Replacements in a nanobody against a MarR family regulator

The target is a MarR family winged helix-turn-helix transcriptional regulator from Zooshikellaceae.

Target sequence: MIGLKDIIKLRKALHGYSLTVFQLEILLAVEANEGLTLNEILNKGWLETDSTLSTIATPLQRLAEGTPRTKGRGFIKKVKSAQNANANELYLTGEGKKVLSHIKLEIGLK

Starting nanobody, numbered sequentially rather than by an antibody scheme: QVQLVESGGGLVQVGGSLRLSCVVSGSSFGLGLMGWYRQAPGKRREMVADILVLGTTFYAGSVKGRFTISRDNAKKTSYLQMNNVKPEDTGVYYCRLLGPGEYWGQGTQVTVSS

This is the structural model for those sequences.
Amino acid sequence: MIGLKDIIKLRKALHGYSLTVFQLEILLAVEANEGLTLNEILNKGWLETDSTLSTIATPLQRLAEGTPRTKGRGFIKKVKSAQNANANELYLTGEGKKVLSHIKLEIGLK
Amino acid sequence: QVQLVESGGGLVQVGGSLRLSCVVSGSSFGLGLMGWYRQAPGKRREMVADILVLGTTFYAGSVKGRFTISRDNAKKTSYLQMNNVKPEDTGVYYCRLLGPGEYWGQGTQVTVSS
């Protein structure tokens, strides 16, 4: 049963890394589906969003390499798919795995 | 704008104690992971201690039991208490903040002499 203390822990942990809840969801979805493209992850029913791919692309980009104007967090790496040269397979970086494991530890998520 | 300033370094005798401080200034965000790294001459920078957002700590095996990391979020400061120091602890100590990005201090020299 999730209570107020759990929500406070989540808020504090995410605030410390300046991560949104949605960015945490993306990290967890990629962790469970390393090697898949974003479309494949969404087609498996992850993230449960009424948002378009363009709405997800920006948070994903910020977790990965970033933009020319904004340095990315370096938590996700994109690898061009051998099956579809127009798509990238998603993996957590070493730093991404470390940060995610630290957040999970402190908020009690398995 | 964000600056990490280490202080407390200097000369300490083998077996002695020293306390390092790292003050974060210029931030408007909450503090994330705070850590201490060190680099001895001719060696790679290595992790010494981390303290996570909610206070969980990790230590390098070489310092466990001798060093203690702590944080004071109201003062935006992390501390490294170094006890029972050894010659191998000599080096430049850098504080690290992992928040909206990764930030490093300029380093403070610790020299352990007999």

All structures and binding changes here are computed predictions, not measurements.

The first variant, Phe58 to Ile in CDR2 with Leu98 to Arg in CDR3, is predicted to be a worse binder than the starting sequence. Leu98 rests against target Tyr17, whereas Arg98 forms a salt bridge with target Glu95, and binder Leu33 also loses Tyr17. The ion pair may not repay the lost hydrophobic packing, though Ile58 could share the blame.

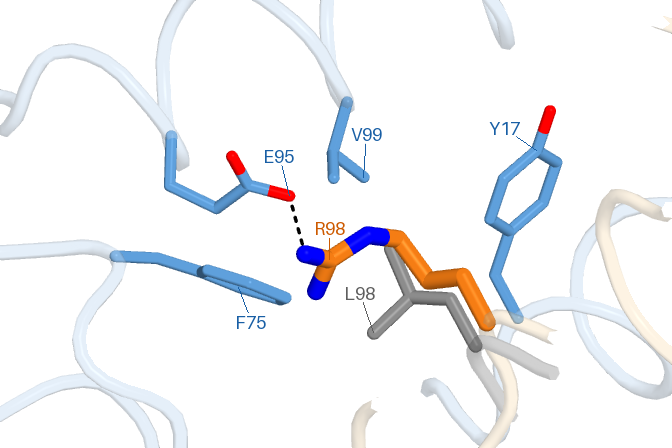
Leu98 to Arg near target Tyr17 and Glu95, with the old side chain gray, the new one orange and target residues blue. Throughout, dashed lines are the polar contacts of just the one model drawn; the text goes by what most predictions agree on, which may be fewer bonds.

Val53 to Ile, in CDR2, underperforms the parent sequence, the best design so far, in predicted binding. Val53 fits against target Ala13, Gly16 and Tyr17, and its backbone hydrogen-bonds to target Glu106. With Ile53 the nanobody cannot be placed confidently, which suggests little room for an extra carbon.

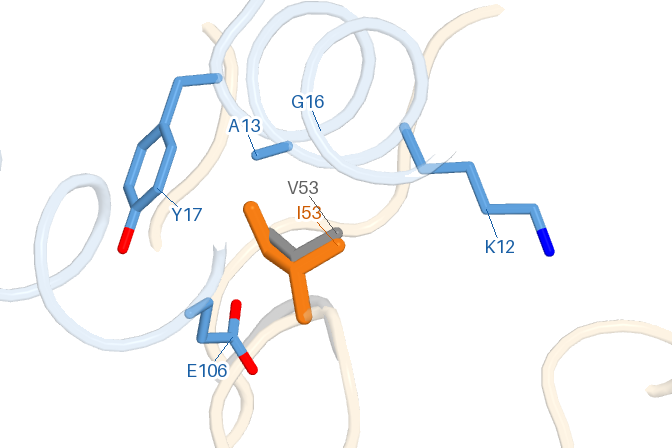
Val53 to Ile beside target Ala13, Gly16 and Tyr17.

For Leu52 to Arg, also in CDR2, predicted binding is far lower. Leu52 lies against target His102 and Glu106, and no reliable complex emerges with arginine. A long, charged side chain probably suits this spot poorly, despite the nearby glutamate.

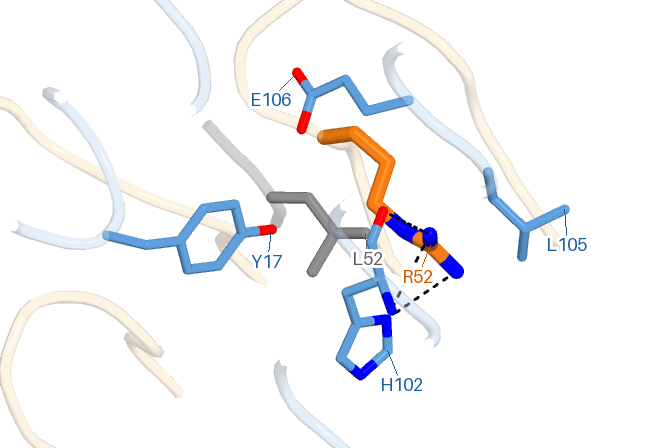
Leu52 to Arg near target His102 and Glu106.

Carrying Asp50 to Gln in CDR2, the binder is predicted to attach more firmly. Asp50 has no consistent contact, while Gln50 grazes target His102. So light a touch hardly explains the gain, although removing a negative charge may help. This variant becomes the parent sequence.

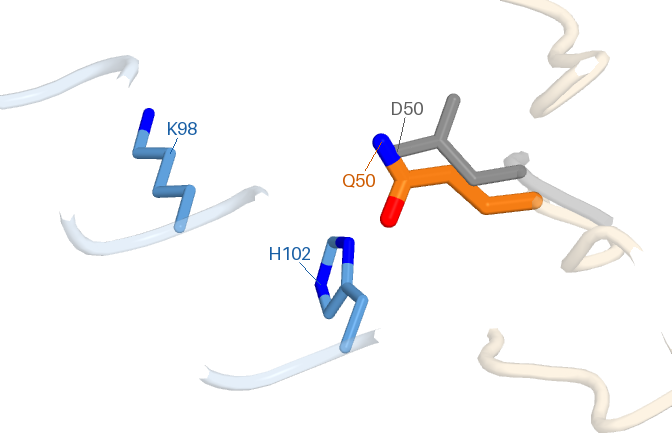
Asp50 to Gln with target Lys98 and His102.

With Gly99 to Ser in CDR3, the binder is expected to bind much less tightly. The glycine backbone hydrogen-bonds to target Arg73, but serine only brushes target Gly16. Binder Arg96 also loses its salt bridge to target Glu95, and binder Leu33 and Val53 come away from target Tyr17 and Ala13, respectively. In this sequence, adding a side chain seems to disturb the wider fit.

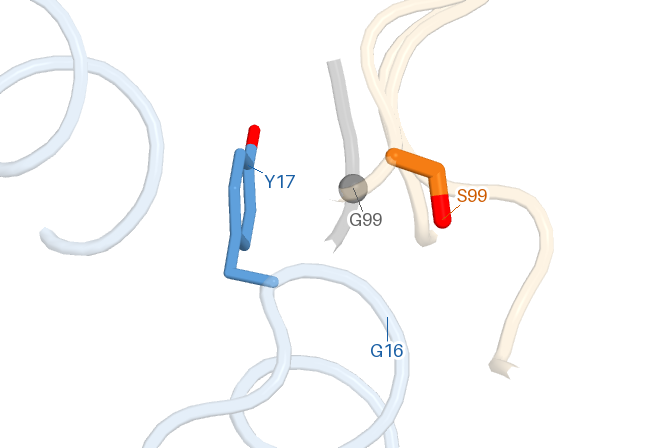
Gly99 to Ser beside target Gly16 and Tyr17.

After Phe29 to Tyr and Gly30 to Asp in CDR1, computed affinity is greatly reduced. In the parent sequence, Phe29 leans on target His15, and Gly30 skims target His15 and Gly16. The variant has no dependable binding position. Aspartate may crowd the target or restrict the loop, but its effect cannot be separated from the tyrosine's.

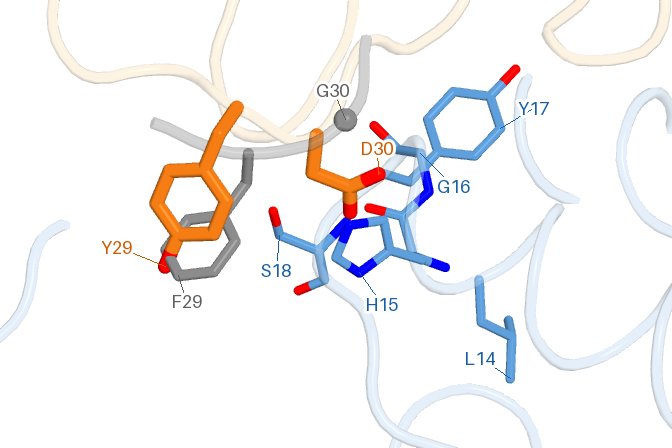
Phe29 to Tyr and Gly30 to Asp, laid onto the parent sequence's pose, near target His15 and Gly16.

The variant combining Val53 to Pro in CDR2 with Pro100 to Ala in CDR3 is a better predicted binder, and both replacements are carried forward. Of valine's contacts, Pro53 keeps only target Tyr17. Ala100 retains the backbone hydrogen bond to target Arg73 but gives up packing against target Ser18. These thinner contacts do not explain the gain; perhaps proline steadies CDR2, or alanine relaxes CDR3.

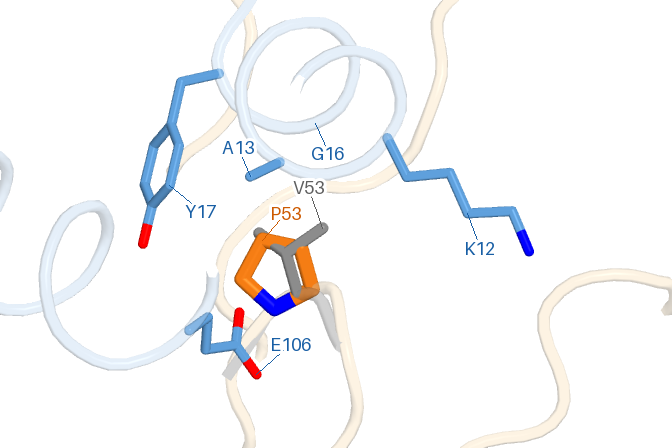
Val53 to Pro among target Ala13, Gly16, Tyr17 and Glu106.

Phe29 to Glu with Ala100 to Asp outperforms the parent sequence in predicted binding and takes its place. Contacts change little: Glu29 still grazes target His15, and Asp100 keeps the backbone bond to target Arg73. A negative charge near that arginine may be favorable, but no salt bridge appears, and neither replacement can be credited alone.

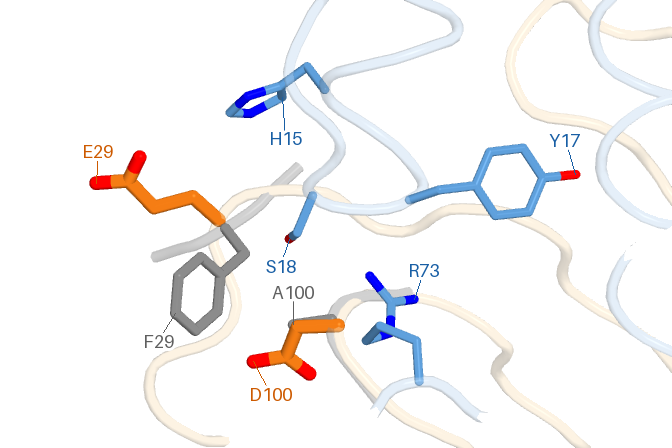
Phe29 to Glu and Ala100 to Asp with target His15, Ser18 and Arg73.

For Gly32 to Ser in CDR1, modelled binding is lower. Gly32 and target Gly16 share a backbone-to-backbone hydrogen bond, which gives way to a bond from serine to the target backbone. Binder Pro53 gains packing against target Gly16, yet the close main-chain approach that glycine allows appears to be worth more.

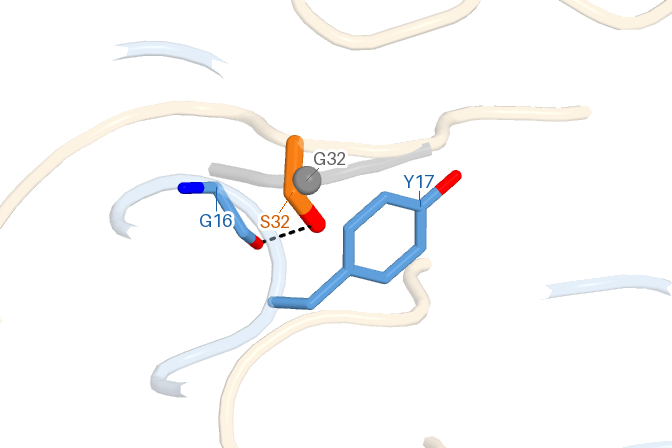
Gly32 to Ser next to target Gly16 and Tyr17.

Carrying Gln50 to Asp and Gly99 to Ser, the binder is predicted to attach about as firmly, and the parent sequence stays. Position 50 loses its light touch on target His102, but this time Ser99 preserves the backbone bond to target Arg73. Both residues fared worse earlier, so their effects seem to depend on the surrounding sequence, possibly on whether the binder has Pro100.

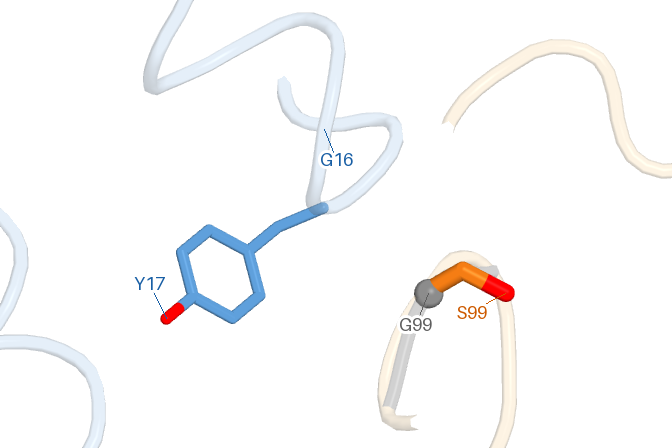
Gly99 to Ser near target Gly16 and Tyr17.

With Glu29 to Arg, the binder is expected to bind about as tightly, and Glu29 is retained. Both side chains merely brush target His15, with arginine also reaching target Ser18. Tolerance of a charge reversal suggests that this position contributes little.

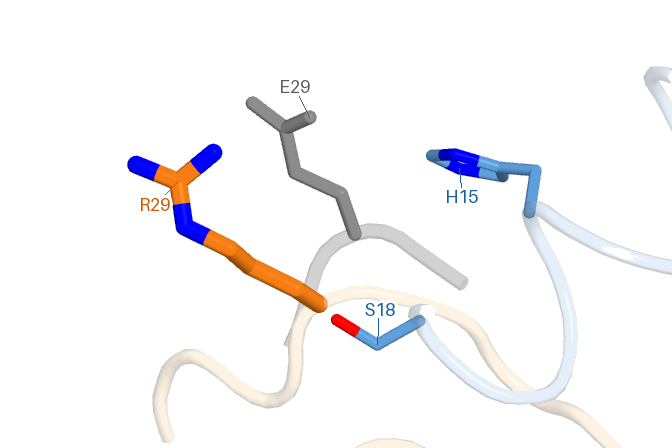
Glu29 to Arg beside target His15 and Ser18.

After Leu52 to Glu and Gly99 to Leu, predicted affinity falls sharply. The original residues supply packing against target His102 and Glu106 and a backbone bond to target Arg73, whereas the variant yields no trustworthy complex. Glu52 may be repelled by target Glu106, although the bulk of Leu99 could also matter.

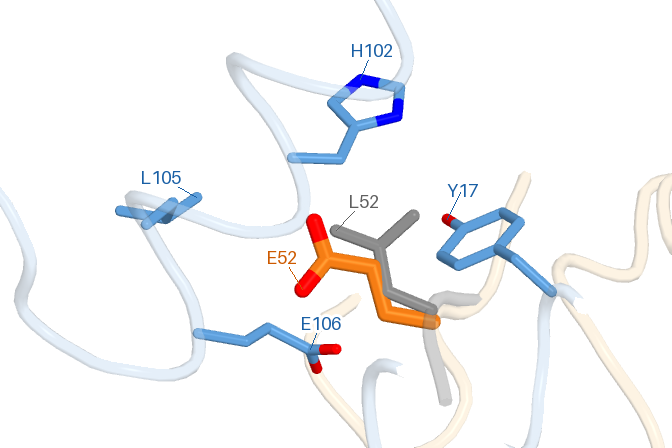
Leu52 to Glu, laid onto the parent sequence's pose, near target His102 and Glu106.

The variant with Leu98 to Tyr and Gly99 to Phe is a worse predicted binder than the parent sequence. Tyr98 keeps target Tyr17 and adds target Phe75, Val99 and Glu95, hydrogen-bonding to the glutamate. Phe99 keeps its bond to target Arg73 and covers target Gly16 and Ser18. However, binder Gly32 and Asp100 lose their backbone bonds, and binder Arg96 its salt bridge. The rings seem to buy packing at the expense of more useful polar contacts.

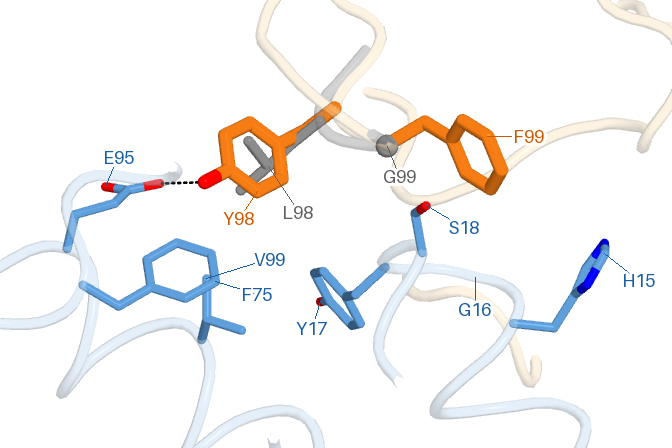
Leu98 to Tyr and Gly99 to Phe among target Gly16, Tyr17, Ser18, Phe75 and Glu95.

Phe58 to Ser with Asp100 to Trp underperforms the parent sequence in computed binding. Phe58 sits against target His102 and Leu105, while the small serine makes no lasting contact. Trp100 keeps the backbone bond and spreads over target Ser18, Lys71 and Arg73. That added surface may fail to offset the missing phenyl ring, or the lost negative charge may itself be costly.

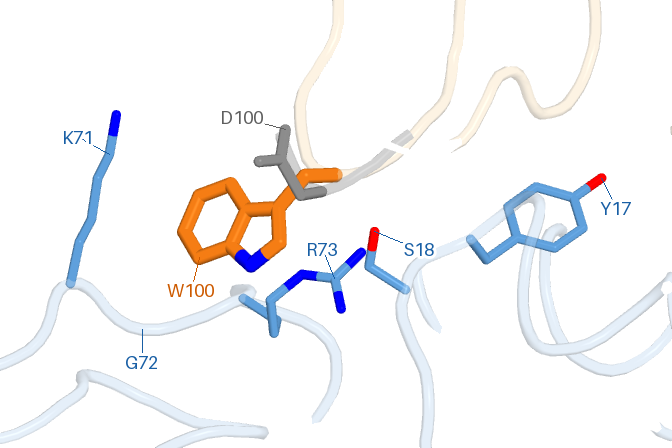
Asp100 to Trp with target Ser18, Lys71 and Arg73.

For Gly99 to Gln with Asp100 to Arg, predicted binding is far lower. Both positions keep their backbone bonds to target Arg73, and Arg100 adds packing and a backbone bond to target Ser18. Yet binder Gly32 again loses its bond to target Gly16. Bulk at position 99 may shift the binder, and Arg100 may repel target Arg73.

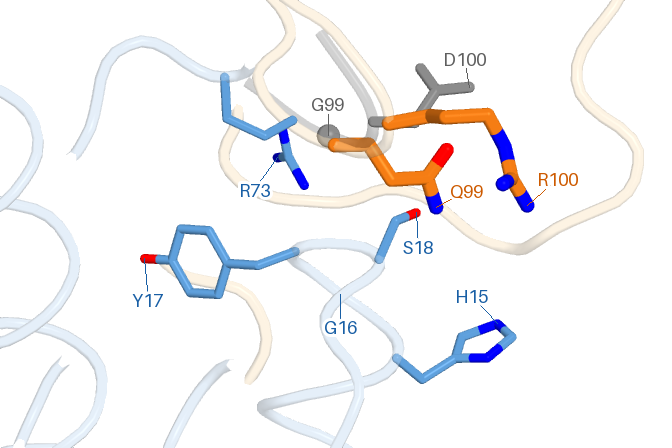
Gly99 to Gln and Asp100 to Arg near target Gly16, Ser18 and Arg73.

Carrying Leu52 to Arg and Gly55 to Ser in CDR2, the binder is predicted to attach far less firmly. In the parent sequence, Leu52 meets target His102 and Glu106, and the Gly55 backbone bonds to that glutamate. The variant cannot be positioned reliably. Arg52 alone had the same effect earlier, so this says little about Ser55.

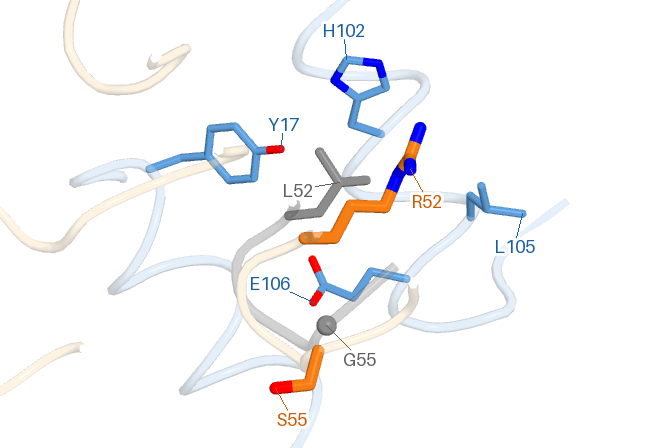
Leu52 to Arg and Gly55 to Ser beside target His102, Leu105 and Glu106.

With Leu31 to Ile in CDR1, the binder is expected to bind about as tightly, and Leu31 stays. Either isomer makes only glancing contact with target Gly16, so the change in branching probably matters little.

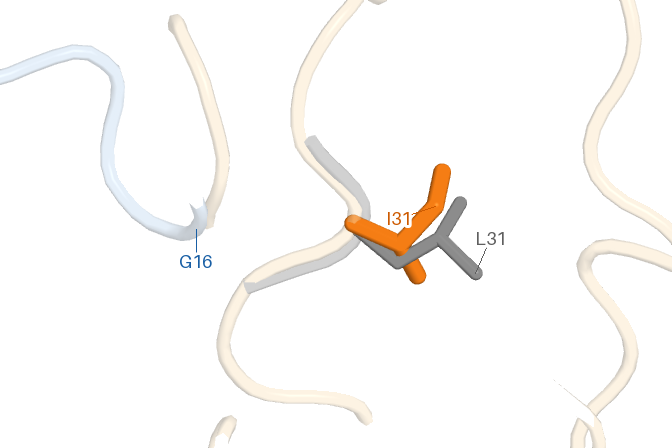
Leu31 to Ile next to target Gly16.

The best design overall carries Phe29 to Glu, Asp50 to Gln, Val53 to Pro and Pro100 to Asp, the last by way of alanine. It is predicted to bind far better than the starting nanobody, with moderate confidence in the modelled interface.

Final sequence: QVQLVESGGGLVQVGGSLRLSCVVSGSSEGLGLMGWYRQAPGKRREMVAQILPLGTTFYAGSVKGRFTISRDNAKKTSYLQMNNVKPEDTGVYYCRLLGDGEYWGQGTQVTVSS

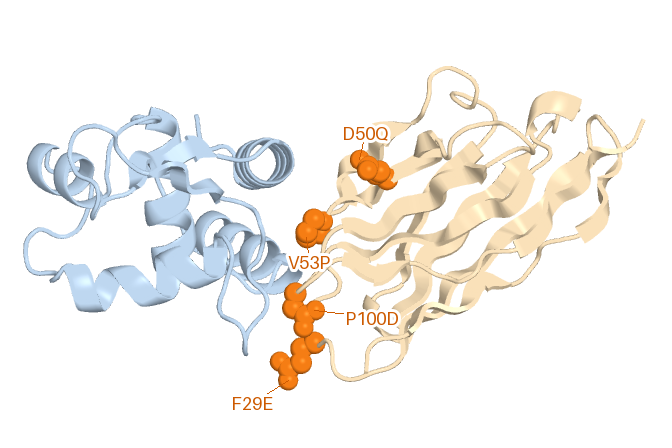
The final complex, with the target pale blue, the binder pale orange and side chains that differ from the start as orange spheres.

The predictions favor a binder that grips the target's helices with hydrophobic side chains and backbone hydrogen bonds. In CDR2, Leu52 and Phe58 cover the patch formed by target His102, Leu105 and Glu106, Leu54 lies against target Lys9 and Lys12, and Leu54, Gly55 and Thr56 all hydrogen-bond to target Glu106. Target Tyr17 is best served by compact nonpolar partners, here Leu33, Pro53 and Leu98. The other polar links to preserve join binder Gly32 to target Gly16, binder Arg96 to target Glu95, and the binder backbone at 99 and 100 to target Arg73.

In the binder, glycine is the safest choice at 99, with serine tolerated in only one setting. Gln50 helps in at least one setting, Pro53 and Asp100 are supported only as members of paired replacements, and positions 29 and 31 allow some variation. The predictions argue against charge at 52, extra bulk at 53 and serine at 32 and, less certainly, against large residues at 99 or loss of the ring at 58. They do not reward added contacts that cost the binder its existing backbone bonds.